# A nanobody against leucyl/phenylalanyl-tRNA--protein transferase

The starting design is a nanobody of 113 residues that rests against helices, strands and loops of bacterial leucyl/phenylalanyl-tRNA--protein transferase. All structures and outcomes described here are predicted by computation, and none has been measured.

Target sequence: MVLWLRELHVSRSLARRIRAGPYTVTLDTAFGDVVRACAAPRAGRHGTWITPAMIEAYTRLAVLGHAHSIEVWVHGALAGGLYGVALGQMFFGESMFSRWRDGSKLALVFLVRQLERWGFELVDCQLATAHLSSLGAREIPRAEFLRHVERLVRQPAPPAPWVLDADLREPAGTM

Starting nanobody: QVQLVESGGGLVQPGRSLRLSCAASGYGLGLLYMAWYRQAPGKQRELVASILFFGETYYADSVKGRFTISRDNGKNTVYLQMNSLKPEDTAVYYCNVVPGNYWGQGTQVTVSS

Predicted complex (target, then binder):
């Protein structure tokens, strides 16, 4: 499942929360906390445990500028987020969590807005859920996906660390 | 769906060599990060070696100088050349790829007289 950045859909209710919510959004500020939050709860499936060694591996990728996190903060507490990996102009969403209503959706919306400004075209969404479909994510044929990946990973990446533009948090009235 | 198929494990005498391979198939392949982990009985799974898409490598101190990780991006395959094997290298070896955090089922490596 992929989200074409130009196809992002923000419903009226989500737009209202984006304008009015008591939150802030950051990039790459609490990568380890986001990874751990995505692992808990364990999703109720027996084989989905992420080991300390994998957390360390993702953290090493983040130090190298290949893994990134988006954090949603409410009253100083981590209320939602997502993390993923990037190569060139491809972003692969690995996992997300939400402790506050729409926290993971907010994280994704801000990520998409920033990536579009950097010239990204799409995001790979590993979690195919109704939330992602409601934001405009859709399936594409595997051969088509792989052609895009091959082209996009060869494009110049934004330099690390990733930082949100200041005007992505401002109310736009309509976005 | 991603599938990882490891091969090349076996029983060998100390000082001998083995070559592990892991072919990744499916969507979103191991484009960024491919790695070998191992788990000995009664121990936690540990990183042995990793390699990034453009060839940057990492090795655990216990295997540095003896093991070599490499990848063939055209075949979407990662290799672990294990030289000068010791009984302490006995473990199940697992292939791991990112994006997706996919794991193989593992291949047994046993080093004993």
């Amino acid at each position: 499942m992929v989200l074409w950045l130009r196809e992002l859909h923000v419903s009226r209710s989500l737009a209202r929360r984006i304008r009015a919510g008591p939150y802030t959004v950051t990039l790459d500020t609490a990568f380890g906390d986001v990874v751990r939050a995505c692992a808990a709860p364990r999703a109720g499936r027996h084989g989905t445990w992420i080991t300390p060694a994998m957390i360390e591996a993702y953290t090493r990728l983040a130090v190298l500028g290949h893994a990134h996190s988006i954090e949603v903060w409410v009253h100083g507490a981590l209320a939602g987020g997502l993390y993923g990996v990037a190569l060139g102009q491809m972003f692969f969403g690995e996992s997300m969590f939400s402790r506050w209503r729409d926290g993971s959706k907010l994280a994704l919306v801000f990520l998409v807005r920033q990536l579009e400004r950097w010239g990204f075209e799409l995001v790979d969404c590993q979690l195919a859920t109704a939330h992602l479909s409601s934001l405009g994510a859709r399936e594409i044929p595997r051969a088509e996906f792989l052609r895009h990946v091959e082209r996009l990973v060869r494009q110049p990446a934004p330099p690390a660390p990733w930082v949100l533009d200041a005007d992505l948090r401002e109310p736009a009235g309509t976005m | 769906q991603v599938q990882l198929v490891e091969s090349g494990g076996g029983l060998v005498q100390p000082g001998r060599s083995l070559r592990l391979s892991c072919a990744a198939s499916g969507y979103g392949l191991g484009l960024l990060y491919m790695a070998w982990y191992r788990q000995a009985p009664g121990k936690q799974r540990e990183l042995v070696a990793s390699i990034l898409f453009f060839g940057e490598t990492y090795y655990a101190d216990s295997v540095k100088g003896r093991f070599t990780i490499s990848r063939d991006n055209g075949k979407n395959t990662v290799y672990l050349q294990m030289n000068s094997l010791k009984p302490e290298d006995t473990a199940v070896y697992y292939c791991n790829v990112v994006p997706g955090n996919y794991w193989g089922q593992g291949t047994q490596v046993t080093v004993s007289s």

Residues are numbered sequentially along each chain, not by an antibody convention. All three complementarity-determining loops (CDRs) meet the target. In CDR1, Tyr27 lies against target Arg142 and Phe145, Leu31 against Val149, Leu32 against His66 and Val85, and Tyr33 against Leu61. CDR2 brings Phe53 and Phe54 to target Leu87, and its Tyr58 to target Arg60.

CDR3 covers the target's Met54, Tyr58, Val85 and Phe92 and forms hydrogen bonds to its Glu94 and Gln126. From the binder's framework, Tyr37 and Trp103 also reach target Met54. Each variant is built on the best design so far, called the working design, and compared with it.

## 1. Leu31→Pro + Phe54→Asp + Tyr58→Asp

The three binder residues replaced touch target Val149, Leu87 and Arg60, respectively. When these replacements are introduced, the predicted complex is weaker, and the starting design stays.

Binder Asp58 forms a salt bridge with target Arg60, but Pro31 has no lasting contact. Asp54 only grazes target Leu87, and binder Phe53 leaves it too. Giving up this much hydrophobic contact probably costs more than the ion pair returns, though the three effects cannot be separated.

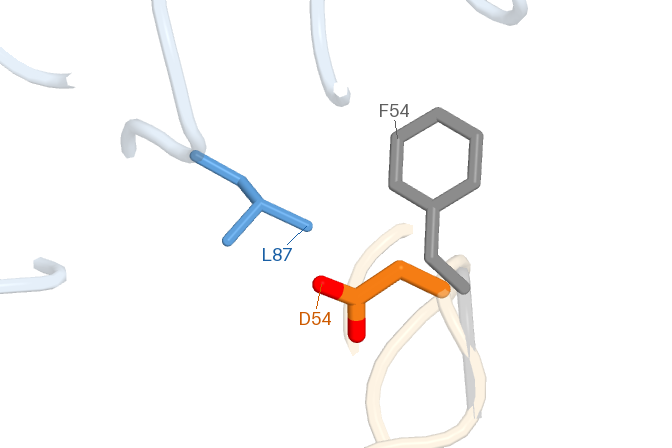
Phe54→Asp beside target Leu87, with the old binder laid onto the new pose, the old side chain in gray, the new one in orange and the target in blue. Each close-up shows one of several predicted models, with close polar atoms joined by dashes; the text counts only contacts that most of the models share.

## 2. Leu52→Val

Leu52 in CDR2 lightly brushes target Leu61, Leu64 and His66. As long as valine takes its place, the binder is expected to underperform the working design, so leucine stays.

Val52 has no steady partner. Valine is shorter and branches closer to the backbone, so it probably cannot reach this largely nonpolar patch.

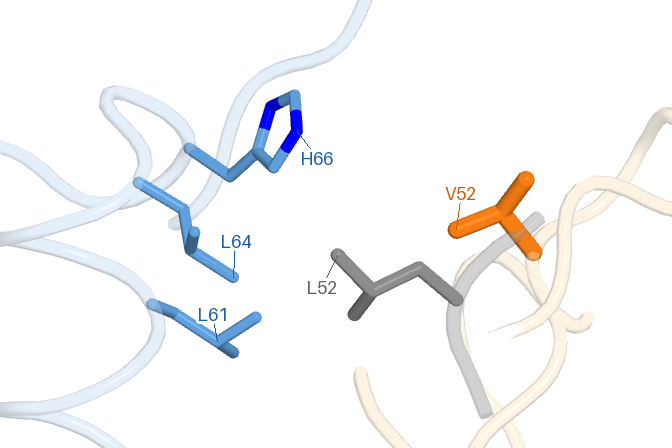
Leu52→Val with target Leu61, Leu64 and His66.

## 3. Leu29→Phe + Phe53→Met + Phe54→Tyr

Leu29 in CDR1 has no lasting contact, while both CDR2 phenylalanines rest on target Leu87. The predicted affinity of this variant, set against the working design, comes out ahead, and all three replacements are carried forward.

Phe29 settles among target Leu87 and Phe92, on strands, and Leu146 and Val149, on a helix. Met53 only skims target Leu87, Tyr54 lies against target His66, and binder Leu52 closes on target Leu61. Burial of the new ring in a hydrophobic patch is a plausible source of the gain, although this variant alone does not isolate it.

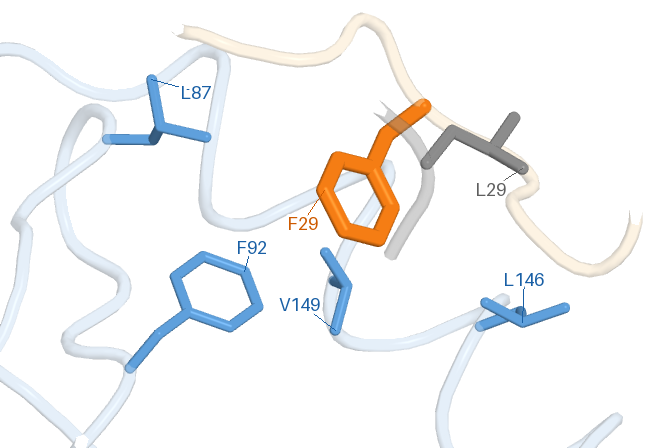
Leu29→Phe with target Leu87, Phe92, Leu146 and Val149, the old binder laid onto the new pose.

## 4. Phe29→Tyr + Glu56→Asn

Binder Phe29 occupies that hydrophobic patch, and Glu56 in CDR2 grazes target Arg60 and Leu64. In the prediction, this variant looks like a step backward, and it is set aside.

Tyr29 keeps target Phe92 and Val149 but loses Leu87 and Leu146. Asn56 has no steady contact, and binder Leu52 loosens from target Leu61. The added hydroxyl may suit the nonpolar patch poorly, though Asn56 could share the blame.

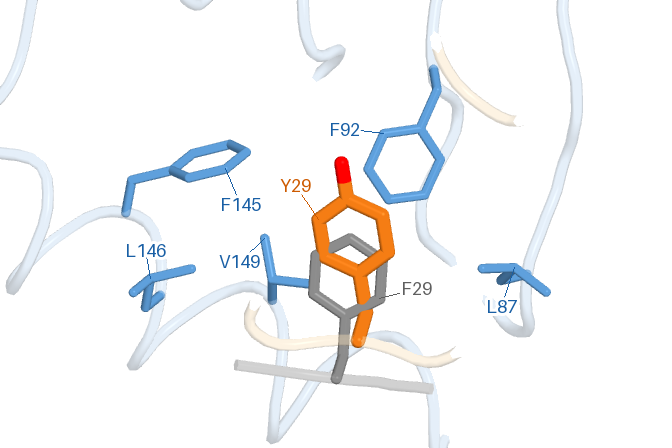
Phe29→Tyr with target Leu87, Phe92, Phe145, Leu146 and Val149.

## 5. Phe29→Leu

This replacement exchanges the ring lying on target Leu87, Phe92, Leu146 and Val149 for the original leucine. The model estimates that it diminishes binding, so Phe29 is kept.

Leu29 again finds no stable partner. Binder Leu52 also slips from target Leu61, and binder Asn96 from target Met54. Since nothing else is replaced, the phenylalanine itself matters, probably because its larger, flat side chain spans a patch that leucine fills poorly.

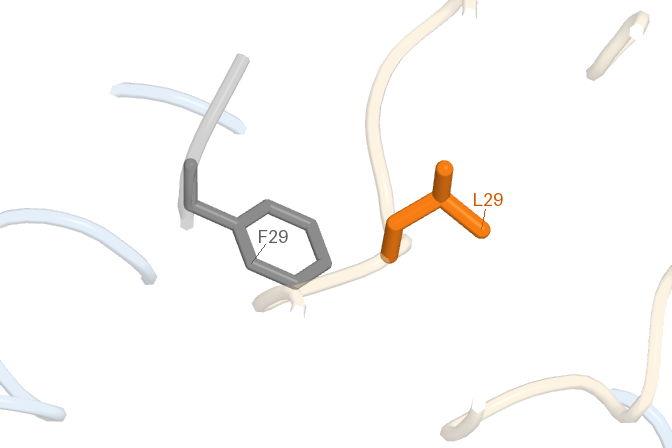
Phe29→Leu, with the old binder laid onto the new pose and no target residue near enough to draw.

## 6. Phe29→Leu + Gly100→Glu

Binder Phe29 sits in its patch, and the backbone of Gly100 in CDR3 hydrogen-bonds to target Glu94. Were the binder to take on both replacements, the predicted result would be a large loss of binding. Neither is adopted.

The variant cannot be placed reliably on the target, so its contacts are unknown. The loss exceeds that from Phe29→Leu alone, which implicates Glu100. Its carboxylate might repel target Glu94, or the loop may need the flexibility of glycine.

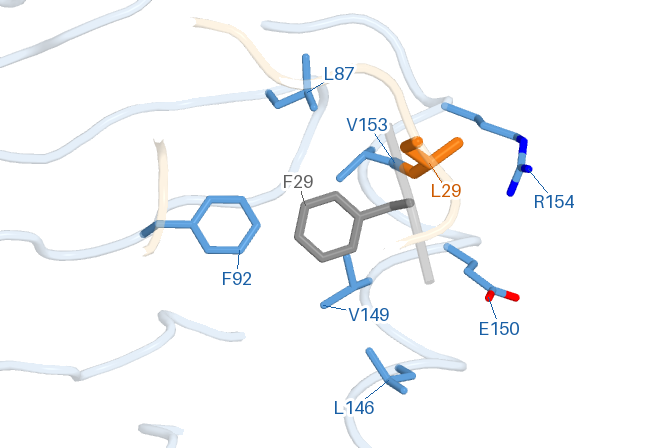
Phe29→Leu with target residues including Leu87, Phe92, Leu146 and Val149.

## 7. Gly28→Pro + Val98→Asp

Gly28 in CDR1 skims target Leu146 and Glu150, and Val98 in CDR3 rests on target Tyr58 and Val85. When both replacements are introduced, the modelled complex is far weaker, and the working design stands.

The binder shifts. Pro28 presses against target Leu146 and Glu150, while Asp98 hydrogen-bonds to target Tyr58 but lies near the negative charge of target Glu94. Binder Leu32, Asn96 and Gly100 lose their links to target Leu61, Met54 and Glu94, respectively. Charge repulsion is a likely cause, though proline may also strain CDR1.

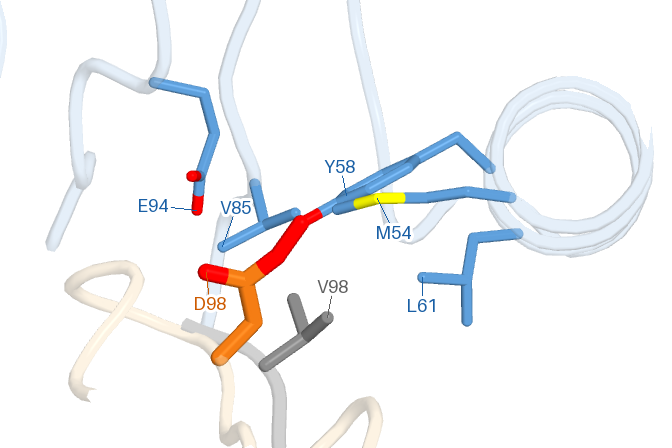
Val98→Asp with target Met54, Tyr58, Leu61, Val85 and Glu94.

## 8. Gly26→Tyr + Tyr27→Ala

In CDR1, the backbone of Gly26 hydrogen-bonds to target Arg142, which Tyr27 now only brushes. As long as this pair of replacements is included, the binder is predicted to fall far short of the working design, so both are dropped.

Tyr26 grazes target Arg142 without the hydrogen bond, and Ala27 has no lasting contact. Glycine may permit a backbone shape that presents a carbonyl to the arginine, but removing the ring at position 27 could matter too.

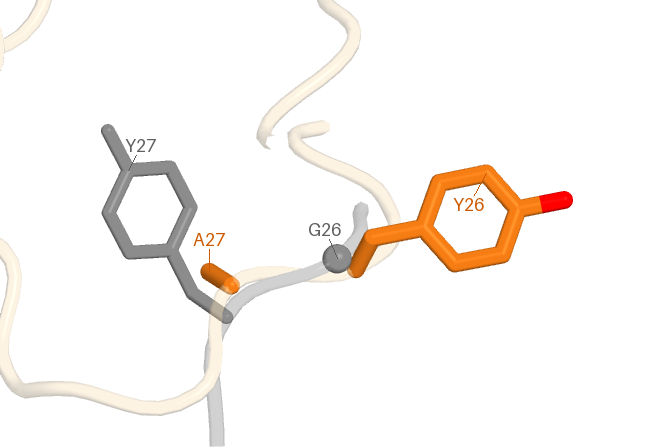
Gly26→Tyr + Tyr27→Ala, with the old binder laid onto the new pose and no target residue near enough to draw.

## 9. Tyr33→Arg

Tyr33 in CDR1 lies on a target helix at Ala57 and Leu61. The computed affinity of the arginine variant comes out far behind the working design, and tyrosine stays.

Arg33 still reaches target Leu61, but the binder moves. Its Phe29 trades target Phe92 for Glu150, and its Tyr54 leaves target His66. A flexible, charged chain appears to be a poor substitute for a ring on this nonpolar helix face.

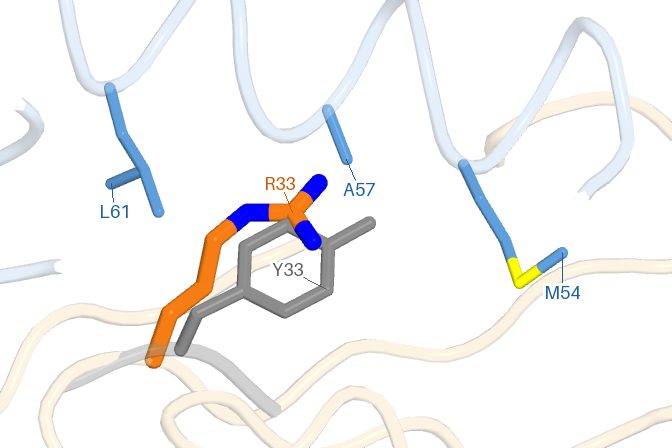
Tyr33→Arg with target Met54, Ala57 and Leu61.

## 10. Leu32→Asn

Leu32 in CDR1 nestles among target Leu61, His66, Val85 and Leu87. As modelled, the asparagine variant looks like a long step backward and is not kept.

Asn32 holds none of these contacts. Binder Phe29, Tyr33 and Leu52 also lose target Leu87, Ala57 and Leu61, respectively. Asparagine is not much smaller than leucine, so polarity is the likelier problem: an amide is costly to bury among mostly nonpolar groups.

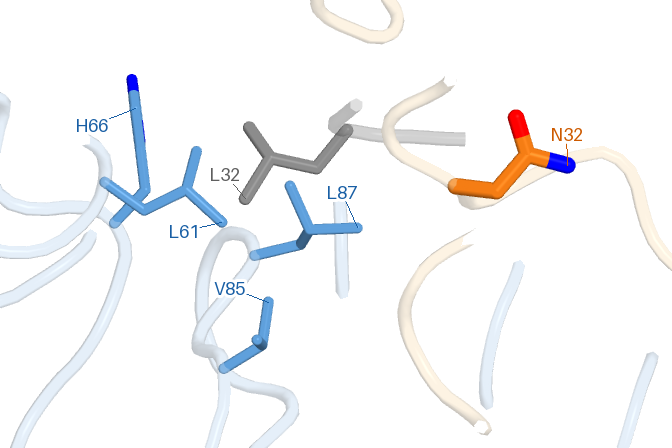
Leu32→Asn with target Leu61, His66, Val85 and Leu87.

## 11. Phe29→Tyr + Leu52→Gly

Binder Phe29 covers its hydrophobic patch, and Leu52 leans on target Leu61. The model estimates that replacing both greatly diminishes binding, so the working design is unchanged.

Tyr29 meets target Phe92, Phe145, Leu146 and Val149 but again misses Leu87, and Gly52 makes no steady contact. Binder Tyr37 gains target Ala53, while binder Leu32, Tyr33 and Asn96 lose target Leu61, Ala57 and Met54. Removing the side chain at position 52 may deprive its neighbours of support, adding to any cost of the hydroxyl.

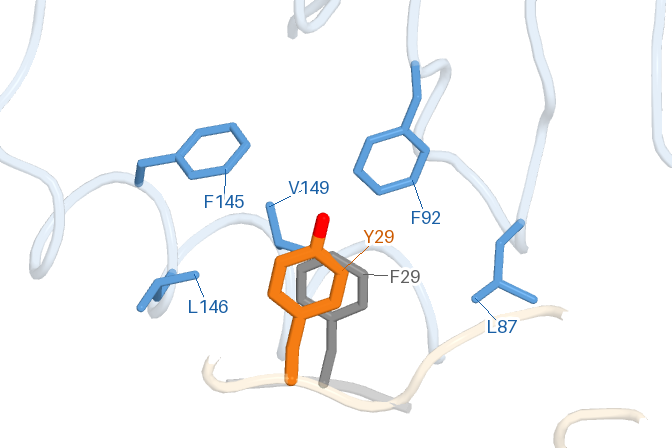
Phe29→Tyr with target Leu87, Phe92, Phe145, Leu146 and Val149.

## 12. Gly28→Ile + Val98→Phe

Binder Gly28 grazes target Leu146 and Glu150, and Val98 sits on target Tyr58 and Val85. Were the binder to take on these larger residues, a severe loss of binding would be expected. Neither is retained.

The backbone of Ile28 hydrogen-bonds to target Arg142, and Phe98 keeps target Tyr58 but not Val85. Binder Phe29 loses target Leu87 and Phe92, and binder Asn96 loses target Met54. Extra bulk at either position may keep nearby residues from seating.

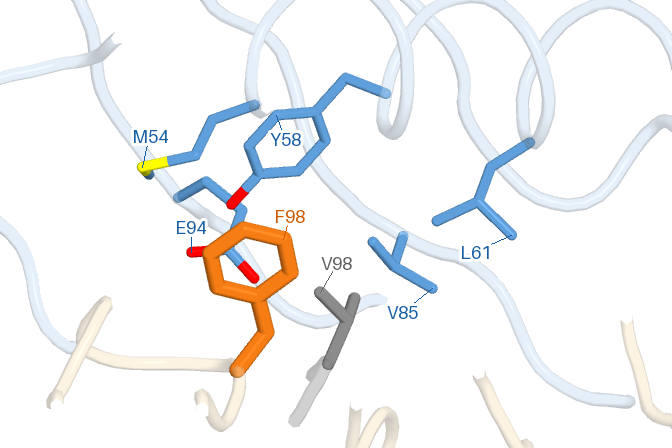
Val98→Phe with target Met54, Tyr58, Leu61, Val85 and Glu94.

## 13. Leu31→Pro + Tyr58→Glu

In the working design, Leu31 has no steady contact and Tyr58 only skims target Arg60. When both replacements are introduced, the predicted complex is tighter, and this becomes the working design.

Glu58 lies along target Arg60 and forms a salt bridge with it, while Pro31 stays free of the target. Binder Tyr27 gains a backbone hydrogen bond to target Arg142, and binder Tyr37 meets target Ala53. Binder Leu52, Tyr54 and Val98 loosen from target Leu61, His66 and Val85.

The ion pair plausibly helps, and proline may stiffen CDR1, but neither is tested alone. Variant 1 also has Pro31 and a salt bridge to target Arg60, so their value seems to depend on the rest of the design.

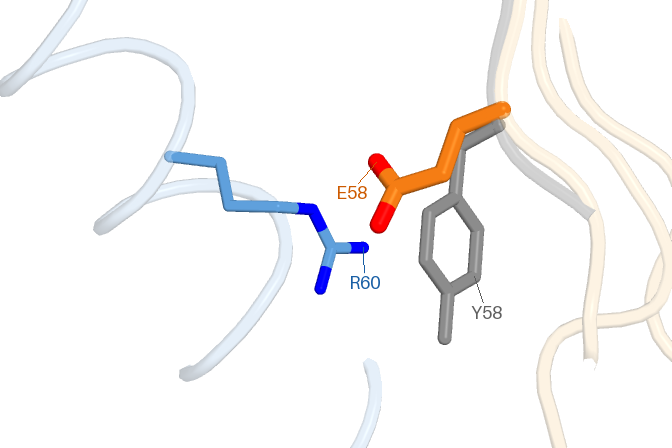
Tyr58→Glu with target Arg60.

## 14. Leu32→Ile + Pro99→Leu + Asn101→His

Binder Leu32 touches target Leu61, His66 and Leu87. In CDR3, Pro99 rests on target Val85, Leu87 and Phe92, and Asn101 hydrogen-bonds to the backbone of target Trp49. With all three replacements included, the binder is predicted to underperform badly, and none is kept.

No trustworthy arrangement of the complex emerges, so contacts cannot explain the loss. Removing proline may relax a useful bend in CDR3, but any of the three could be responsible.

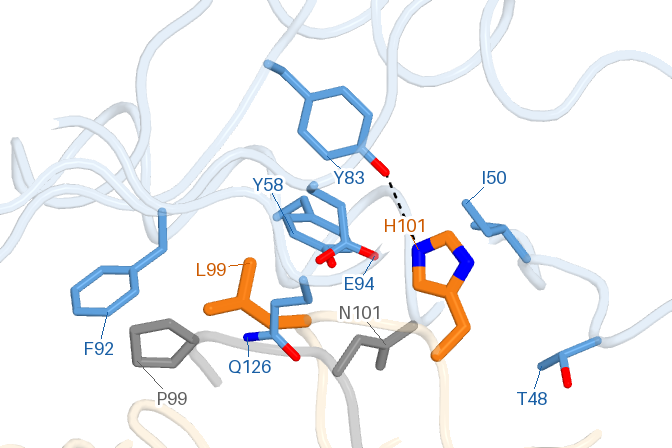
Pro99→Leu + Asn101→His with target residues including Tyr58, Phe92, Glu94 and Gln126.

## 15. Gly30→Ser

Gly30 in CDR1 has no lasting contact with the target. The predicted affinity of the serine variant comes out ahead of the working design, and the replacement is carried forward.

Ser30 merely brushes target Leu87, but binder Phe29 regains target Leu146 and binder Tyr54 returns to target His66. Serine's own contact hardly explains the gain. Being less flexible than glycine, it may steady the loop beside Phe29.

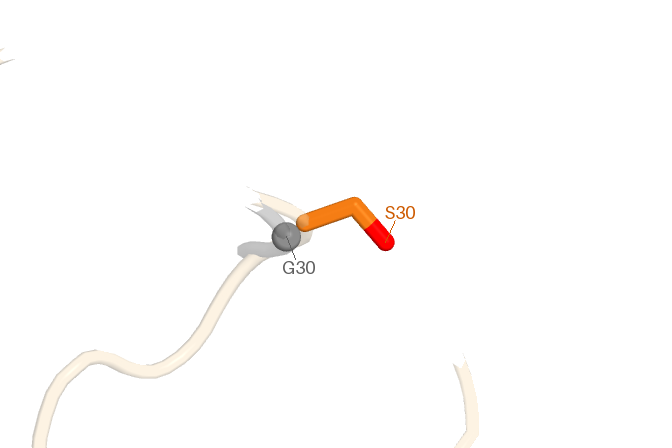
Gly30→Ser, with no target residue near enough to draw.

## 16. Phe29→Leu + Leu52→Gly + Tyr102→Phe

Binder Phe29 fills its patch, Leu52 grazes target Leu61, Leu64 and His66, and Tyr102 in CDR3 hydrogen-bonds to target Gln126. In the prediction, this variant looks like a major step backward, and it is set aside.

Leu29 keeps only target Phe92, while Gly52 and Phe102, which lacks the tyrosine hydroxyl, have no steady partners. As the binder shifts, the backbone bonding to target Arg142 passes from its Gly26 and Tyr27 to Gly28. Binder Leu32 trades target Leu61 for Phe92, and binder Tyr33 hydrogen-bonds to target His66. Trimming all three loops at once probably removes too much support.

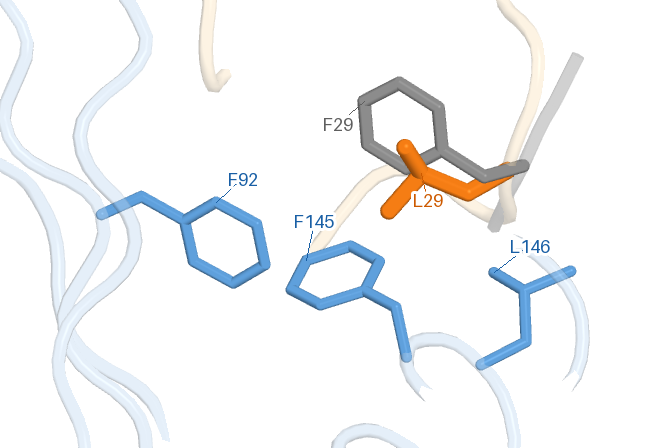
Phe29→Leu with target Phe92, Phe145 and Leu146, the old binder laid onto the new pose.

## What this target wants from a binder

The best design is variant 15, which carries Leu29→Phe + Gly30→Ser + Leu31→Pro + Phe53→Met + Phe54→Tyr + Tyr58→Glu. It is predicted to bind far better than the start, and its interface is modelled with confidence.

Final nanobody: QVQLVESGGGLVQPGRSLRLSCAASGYGFSPLYMAWYRQAPGKQRELVASILMYGETEYADSVKGRFTISRDNGKNTVYLQMNSLKPEDTAVYYCNVVPGNYWGQGTQVTVSS

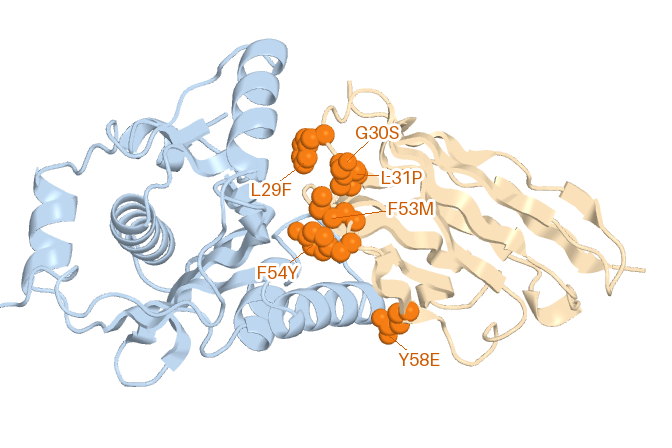
The final complex, with the target in pale blue, the binder in pale orange and the side chains that differ from the start as orange spheres.

The predictions favor a hydrophobic core supplied by CDR1: Phe29 against target Leu87, Phe92, Leu146 and Val149, Leu32 against target Leu61, His66 and Leu87, and Tyr33 against target Ala57 and Leu61. Single replacements support each of these, as well as serine over glycine at binder position 30 and leucine over valine at 52.

The remaining preferences rest on combined replacements and are less certain. CDR3 appears best with compact Val98 and Pro99, with Gly100 bonded to target Glu94, Asn101 beside target Trp49 and Tyr102 bonded to target Gln126. Elsewhere, the favored design pairs Glu58 with target Arg60 and offers the backbone of Gly26 and Tyr27 to target Arg142. Binder Tyr37, Asn96 and Trp103 cover target Met54 but are never varied.

The predictions argue against polar or charged substitutes in the hydrophobic core, acidic residues near target Glu94, added bulk at binder positions 28 and 98 together, and smaller side chains at 29 and 52.